Editing a Minibinder Against RecX

The starting design is a 70-residue minibinder that rests its first and third helices against the regulatory protein RecX.

Target sequence: MPDIKPQEAQPQETRSQEKLEKRARNVLLFQLSRSMKTKWQLAQILEKREIPPEIAQPLLDRFEEVQLIDDSVFAAAYVRSRVEKGKSSRIISRELQQKGVDRSLVEEAVSGITREDEEKLVLELGRARWDRLASLELDARYRRVSGFLMRRGFSSSMVSSALREIRSND

Starting design: MSDKEDQEMYVSALKSRYNKYKDNPKVQKLAKKAEKALDKGKTDKALKYLIKALQAGFEYEDKKKKKKKK

This is the structural model for those sequences.
Amino acid sequence: MPDIKPQEAQPQETRSQEKLEKRARNVLLFQLSRSMKTKWQLAQILEKREIPPEIAQPLLDRFEEVQLIDDSVFAAAYVRSRVEKGKSSRIISRELQQKGVDRSLVEEAVSGITREDEEKLVLELGRARWDRLASLELDARYRRVSGFLMRRGFSSSMVSSALREIRSND
Amino acid sequence: MSDKEDQEMYVSALKSRYNKYKDNPKVQKLAKKAEKALDKGKTDKALKYLIKALQAGFEYEDKKKKKKKK
Repeated sequence: MPDIKPQEAQPQETRSQEKLEKRARNVLLFQLSRSMKTKWQLAQILEKREIPPEIAQPLLDRFEEVQLIDDSVFAAAYVRSRVEKGKSSRIISRELQQKGVDRSLVEEAVSGITREDEEKLVLELGRARWDRLASLELDARYRRVSGFLMRRGFSSSMVSSALREIRSND
Repeated sequence: MSDKEDQEMYVSALKSRYNKYKDNPKVQKLAKKAEKALDKGKTDKALKYLIKALQAGFEYEDKKKKKKKK
């Protein structure tokens, strides 16, 4: 059965989609002008702004194609910043995954953190904390420093080795 | 560690991308404004101009793709 006159619906639907696309684009450009974001973070922002996925996804893909979105650059900057703050590669990897960075990009970004680098970091952090807790009984001091290092994501073997060295030089 | 180094990485990445659009006069104007802001140490302002420059470039490229489809 022929539909008599939906003509104005077609032009108005096209203008509505163009308005939504323009709004989504402006949201992305504003967010990116303030700081780097992952593709997933930007997708979450568009979802909260009620942008339909059929508009949001092609726009996100286009921004990725033209490298306005670049999760590999994001991951590299994140790793450098968080290593300087004394986080383990394990914690950094988890945080990047939580921000939606693909596992392969995460693995690439943290690949430059060697076990030796982390052992040096554990020793530095542990020694500083150990020295600040000199008033505690030895068992409590050990537990407090060990727990501190474990919560930063260092392995139990690495923590044990570091504390053994710290105590031998005490 | 400083957020300044993270911003410098981001700025460098954006700058490498707009060379693709260097022949576009609007991109050239916005890139010049970004460089002026960088010379004054105003990295936040430079980021805004760099994003606008890239937007101008890829909007021009999208127009060419629509014409080529015809």

Binder helix 3 offers a largely hydrophobic face: Ile51 meets target Leu29, Leu32 and Ser33, Leu54 meets Leu68, Gln55 meets Leu29, and Phe58 meets Phe63, Val66 and Leu68. Further along, binder Glu61 and Asp62 pair with target Arg62. From helix 1, Met9 reaches target Ala76, Ala77 and Arg80, while Tyr10 and Arg17 hydrogen-bond to the target backbone. All structures and binding effects described here are computed by a prediction model, not measured in a laboratory.

Each mutant is compared with the baseline, the best design so far.

1. What happens when Asp62Glu lengthens an acidic side chain on binder helix 3? Prediction: the mutant is far inferior by the score. Aspartate forms a salt bridge with target Arg62, whereas glutamate only grazes it. Binder Met1 also loses target Lys85, and binder Ile51 loses Ser33. Since the charge is unchanged, the extra methylene probably places it less well. Asp62 stays.

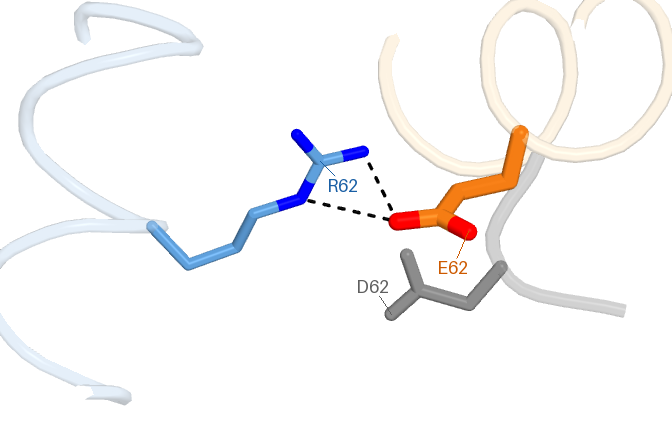
Asp62Glu beside target Arg62, with the old side chain in gray, the new one in orange and the target residue in blue. Throughout, dashed lines are the polar contacts of just the one model drawn; the description keeps to bonds found in a majority of the models.

2. How does Lys48Met, which removes a positive charge from helix 3, fare? Prediction: the edit is tolerated, leaving the score about level. Lysine and methionine both merely brush target Ser33, so there seems to be little interaction to lose or gain. The baseline keeps Lys48.

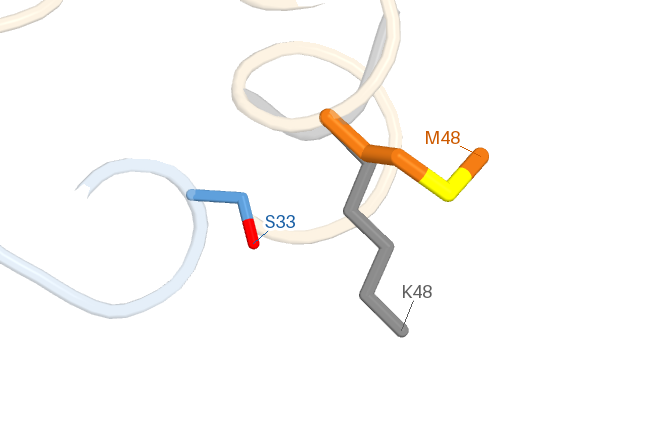
Lys48Met shown with target Ser33.

3. What does Phe58Tyr do by adding a hydroxyl to a ring on helix 3? Prediction: it is expected to weaken binding greatly. Phenylalanine nestles among target Phe63, Val66 and Leu68, but the mutant cannot be placed reliably on the target. A likely reason is that burying a hydroxyl among nonpolar side chains strips away its water without supplying a hydrogen-bond partner. Phe58 stays.

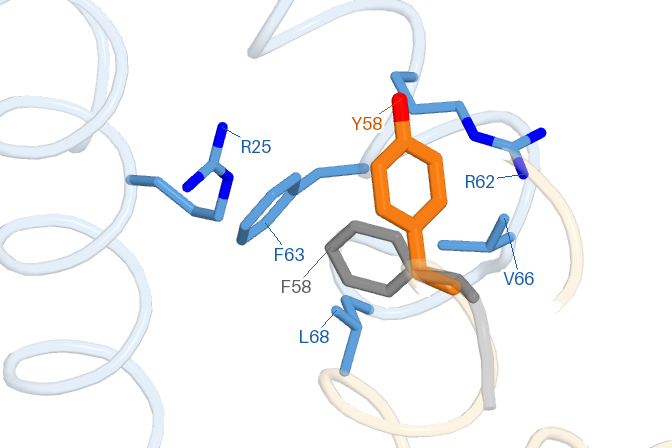
Phe58Tyr, with the mutant laid onto the baseline's pose, among target Arg25, Arg62, Phe63, Val66 and Leu68.

4. Does Met1Asn, a polar replacement in the binder's opening loop, matter? Prediction: modelled binding is essentially unchanged. Met1 lies against target Glu84 and Lys85 and makes a backbone hydrogen bond to Glu84. Asparagine holds no lasting contact, while binder Leu47 gains one with target Ser33. The terminal contacts may be worth little, or the new one may offset them. The edit is not carried forward.

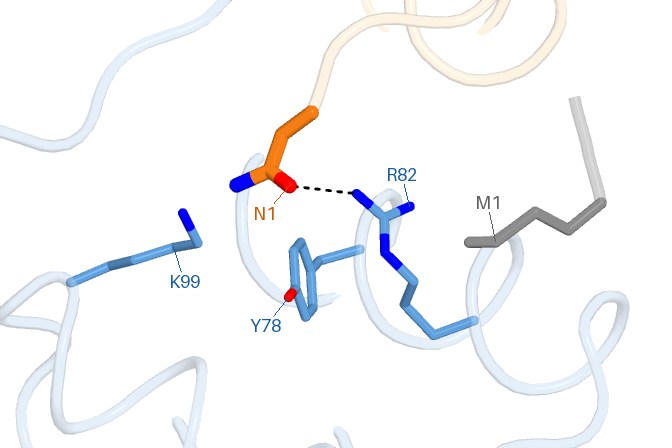
Met1Asn, with the old binder laid onto the new pose, and target Tyr78, Arg82 and Lys99.

5. What follows from Thr43Val, which trades a hydroxyl for a methyl on helix 3? Prediction: the two designs are about equal by the score. Neither residue has a steady contact with RecX, which fits the lack of effect. The baseline is unchanged.

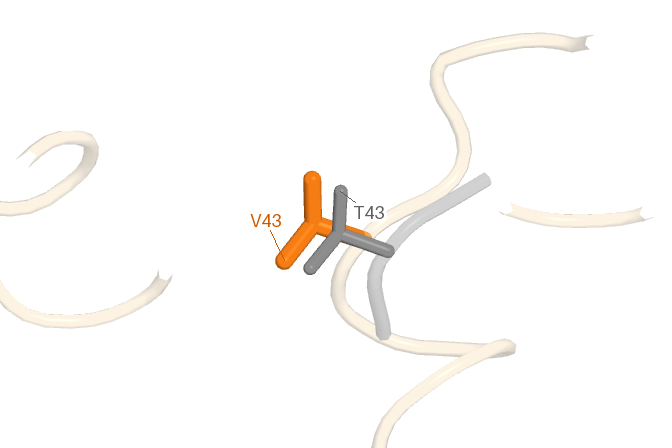
Thr43Val, with no target residue near enough to draw.

6. What about Lys48Asn, which puts a short, neutral amide on helix 3? Prediction: it is tolerated, with no clear gain. Like lysine and methionine, asparagine only skims target Ser33. Three quite different side chains fare alike, suggesting that this peripheral position asks for little. Lys48 remains.

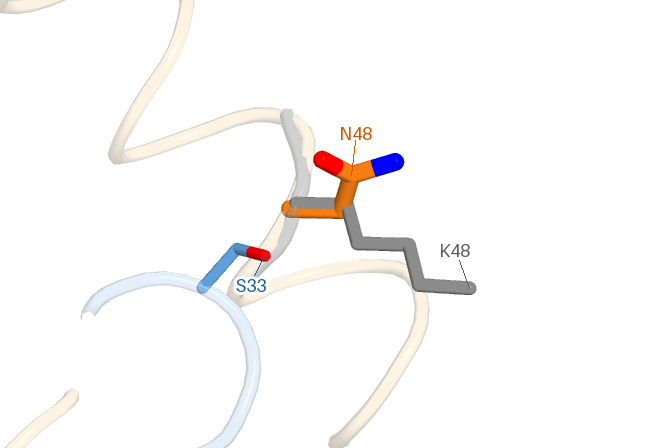
Lys48Asn shown with target Ser33.

7. How does the interface respond to Ile51Leu, a swap between isomers on helix 3? Prediction: the mutant is computed to bind far worse. Isoleucine fits against target Leu29, Leu32 and Ser33, whereas leucine yields no trustworthy bound arrangement. The two have the same size and similar hydrophobicity, so the site probably depends on shape, with isoleucine branching closer to the backbone. Ile51 stays.

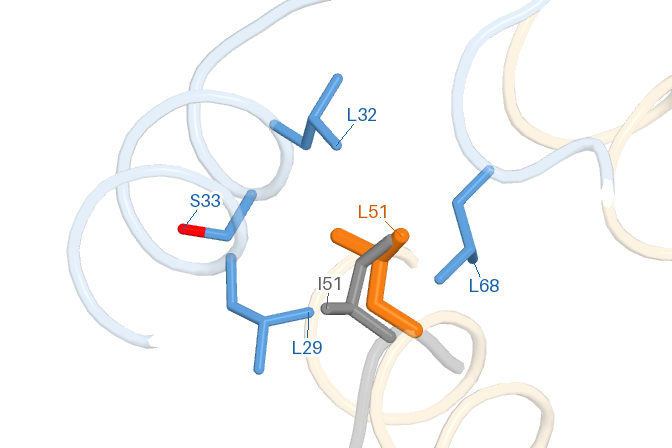
Ile51Leu among target Leu29, Leu32, Ser33 and Leu68.

8. What comes of reversing a charge on helix 3 with Glu59Arg? Prediction: the mutant is inferior by the score. Glutamate makes glancing contact with target Arg25, while arginine finds no steady partner, and binder Met1 no longer rests against target Glu84 and Lys85. Losing a loose attraction to Arg25 could explain this, perhaps with added repulsion. The edit is dropped.

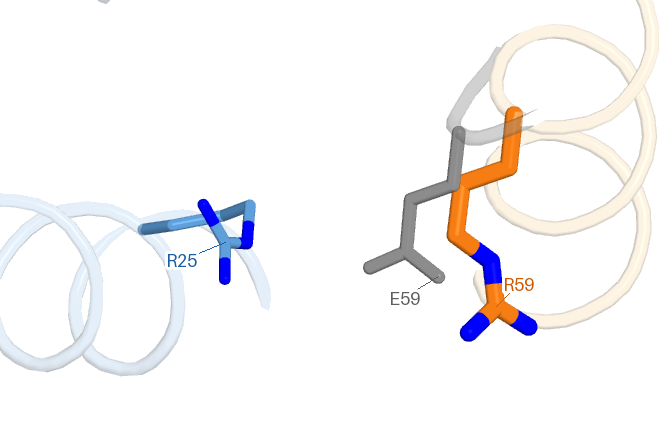
Glu59Arg near target Arg25.

9. And if Glu59Thr makes the same position small and neutral? Prediction: this too is expected to weaken binding. Threonine has no lasting target contact, and the same Met1 contacts disappear. Because a neutral residue also does worse, repulsion cannot explain both mutants, and loss of the negative charge near target Arg25 is the more consistent inference. Glu59 stays.

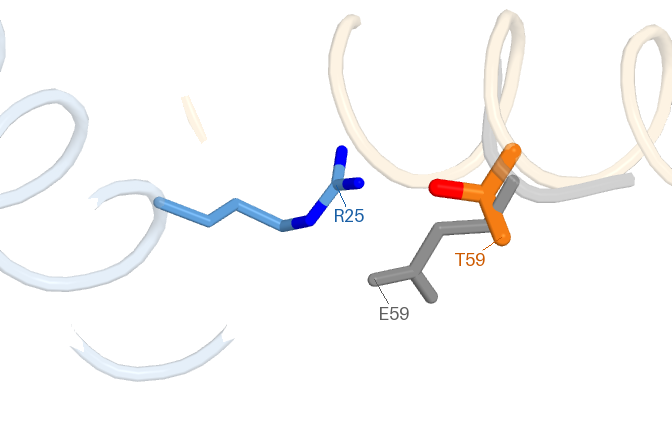
Glu59Thr near target Arg25.

10. What is the effect of Tyr60Ala, which removes an aromatic ring from helix 3? Prediction: the mutant is superior by the score and becomes the baseline. Neither residue steadily touches RecX, and binder Arg17 even loses its hydrogen bond to the backbone of target Gln67. The contacts do not explain the gain. Alanine favors helices and might steady this one, but that is conjecture.

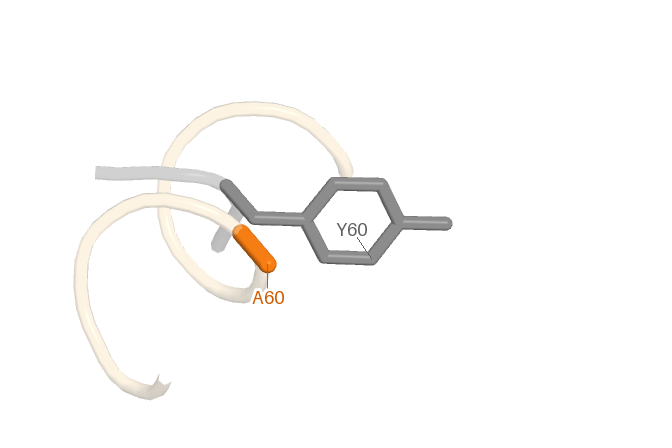
Tyr60Ala, with no target residue close enough to show.

11. With Ala60 in place, how does Leu47Met on helix 3 fare? Prediction: the edit is damaging to modelled binding. Leucine lightly touches target Ser33 and Arg34. The longer methionine settles against Arg34, but binder Ala13 loses its contact with target Val73. Closer contact on one helix may therefore cost some fit on the other. Leu47 is retained.

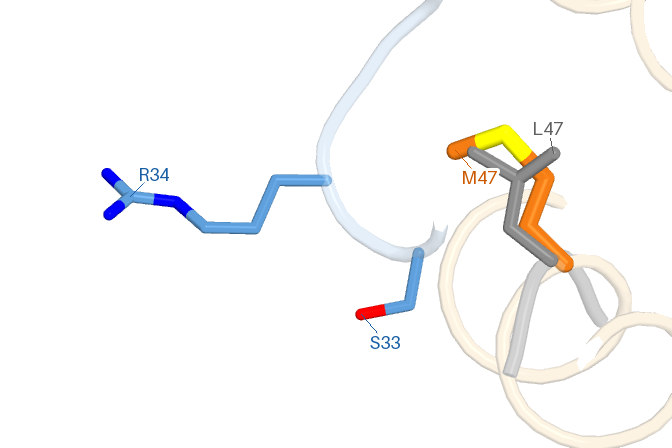
Leu47Met beside target Ser33 and Arg34.

12. What happens on helix 1 when Tyr10Leu exchanges an aromatic side chain for an aliphatic one? Prediction: the mutant is expected to bind far worse. Tyrosine hydrogen-bonds to the backbone of target Leu32 and lies against the loop residues Ser35 and Met36. With leucine, the binder's placement becomes uncertain, plausibly because both the flat ring and its hydroxyl are gone. Tyr10 stays.

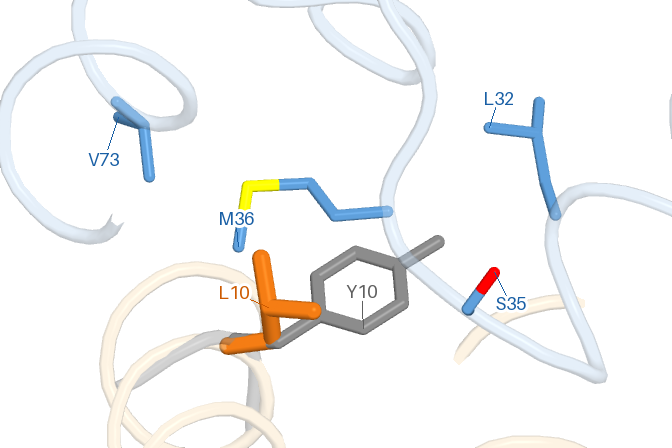
Tyr10Leu, with the mutant laid onto the baseline's pose, and target Leu32, Ser35, Met36 and Val73.

13. Does Tyr10Met, with a more flexible side chain, behave differently? Prediction: it is also far inferior by the score. Again no dependable complex emerges. Methionine can adapt its shape, but like leucine it cannot donate a side-chain hydrogen bond to target Leu32. Hydrophobicity alone seems insufficient, although neither mutant separates the ring's role from the hydroxyl's. The baseline holds.

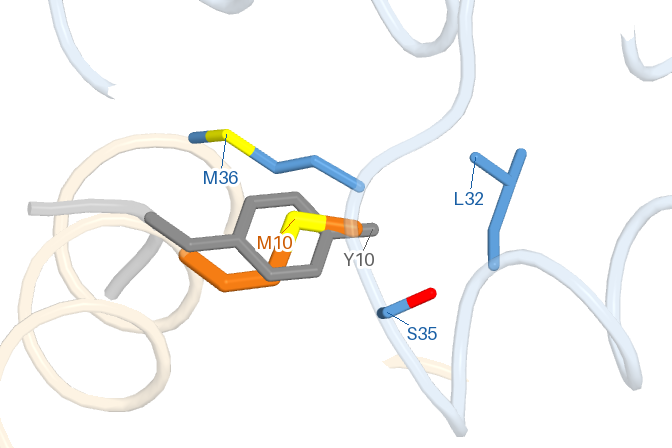
Tyr10Met with target Leu32, Ser35 and Met36.

14. What does Leu54Phe do by placing a larger side chain in the middle of helix 3? Prediction: it is computed to strengthen binding, and it joins Tyr60Ala in the baseline. Leucine contacts target Leu68, while phenylalanine spans both Val66 and Leu68. Elsewhere, binder Leu14 now meets target Leu68, binder Leu47 meets Ser33, and binder Arg17 regains its hydrogen bond to the Gln67 backbone. The ring appears to cover this hydrophobic patch more fully and may help seat both helices.

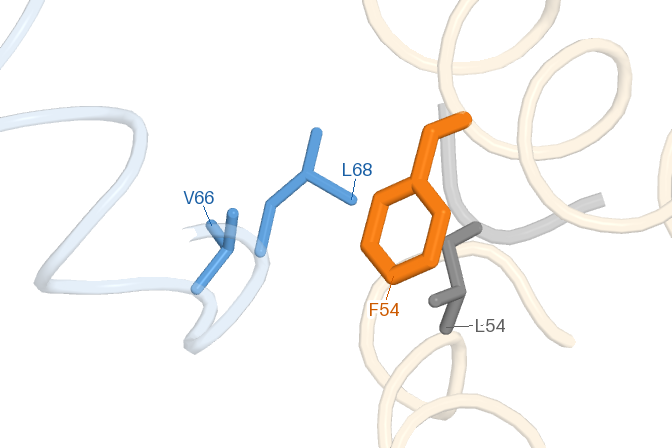
Leu54Phe beside target Val66 and Leu68.

15. How does Glu61Phe, which puts a ring further along helix 3, turn out? Prediction: it is severely damaging to modelled binding. Glutamate forms a salt bridge with target Arg62, and phenylalanine makes no stable contact in its place. This part of RecX seems to reward complementary charge over hydrophobic bulk. Glu61 stays.

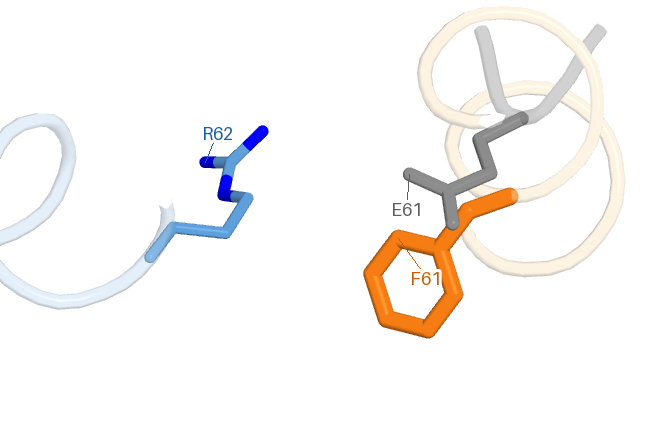
Glu61Phe shown with target Arg62.

16. What if Glu61Thr supplies a small polar residue there instead? Prediction: the mutant is expected to bind worse, though by less than with phenylalanine. The salt bridge to target Arg62 dwindles to a faint touch. Binder Leu14 also loses target Leu68, and binder Arg17 loses its hydrogen bond to Gln67. Both replacements point to a need for the negative charge, so the baseline keeps glutamate.

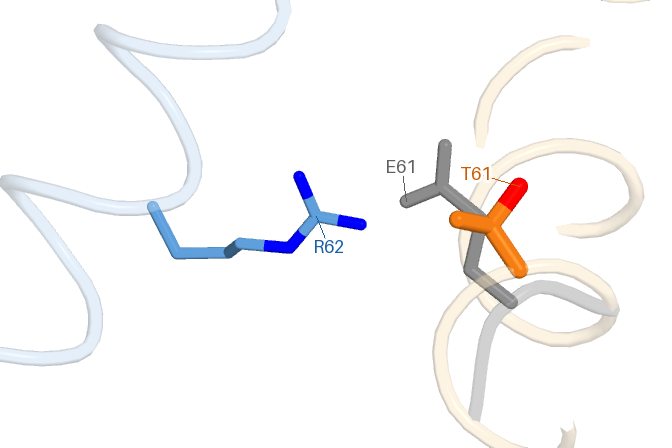
Glu61Thr, with the old binder laid onto the new pose, near target Arg62.

17. What results from shortening an acid on helix 1 with Glu5Asp? Prediction: the edit is tolerated, with about the same score. In the baseline, Glu5 lies against target Arg80 and forms a salt bridge with it, while sitting near the like-charged Glu84. Aspartate keeps only the proximity to Glu84. That salt bridge apparently adds little, and Glu5 is retained.

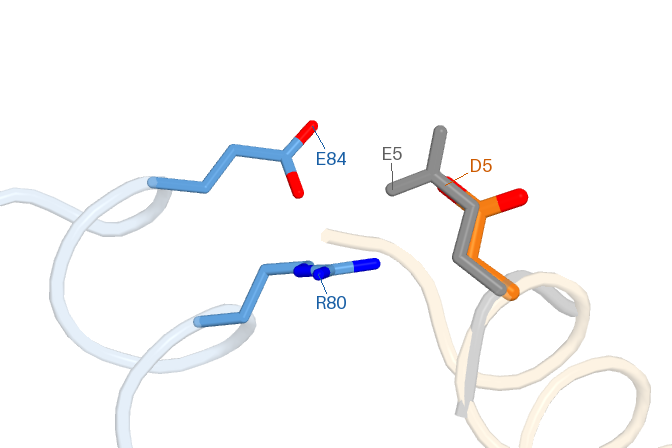
Glu5Asp with target Arg80 and Glu84.

The best design overall is Tyr60Ala + Leu54Phe. It is far superior to the start by the score, and its interface is predicted with confidence.

Final design: MSDKEDQEMYVSALKSRYNKYKDNPKVQKLAKKAEKALDKGKTDKALKYLIKAFQAGFEAEDKKKKKKKK

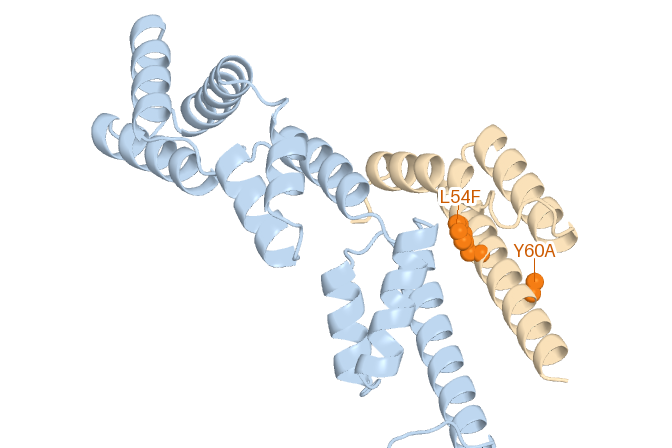
The whole final complex, with RecX in pale blue, the binder in pale orange and the side chains from Leu54Phe and Tyr60Ala as orange spheres.

The predictions favor a binder with a closely fitted hydrophobic face on helix 3. That means isoleucine at position 51 against target Leu29, Leu32 and Ser33, and phenylalanines at 54 and 58 over target Val66 and Leu68, with Phe58 also reaching Phe63. On helix 1 they favor tyrosine at 10, which combines a ring against target Ser35 and Met36 with a hydrogen bond to the Leu32 backbone.

Beside that face, they favor acids at binder positions 59, 61 and 62, near the target's arginines. In the final model Glu61 pairs with target Arg62, while Asp62 pairs with target Arg25, a different partner from the one it starts with. Alanine is preferred to tyrosine at 60 despite making no steady contact, and positions 1, 5, 43 and 48 accept the replacements tried.

The edits to avoid, by these predictions, are those that remove the charge at 59 or 61, add a hydroxyl at 58, make position 10 aliphatic or put methionine at 47. Chemical similarity is no guarantee either, since Ile51Leu and Asp62Glu look conservative yet are both predicted to weaken binding greatly.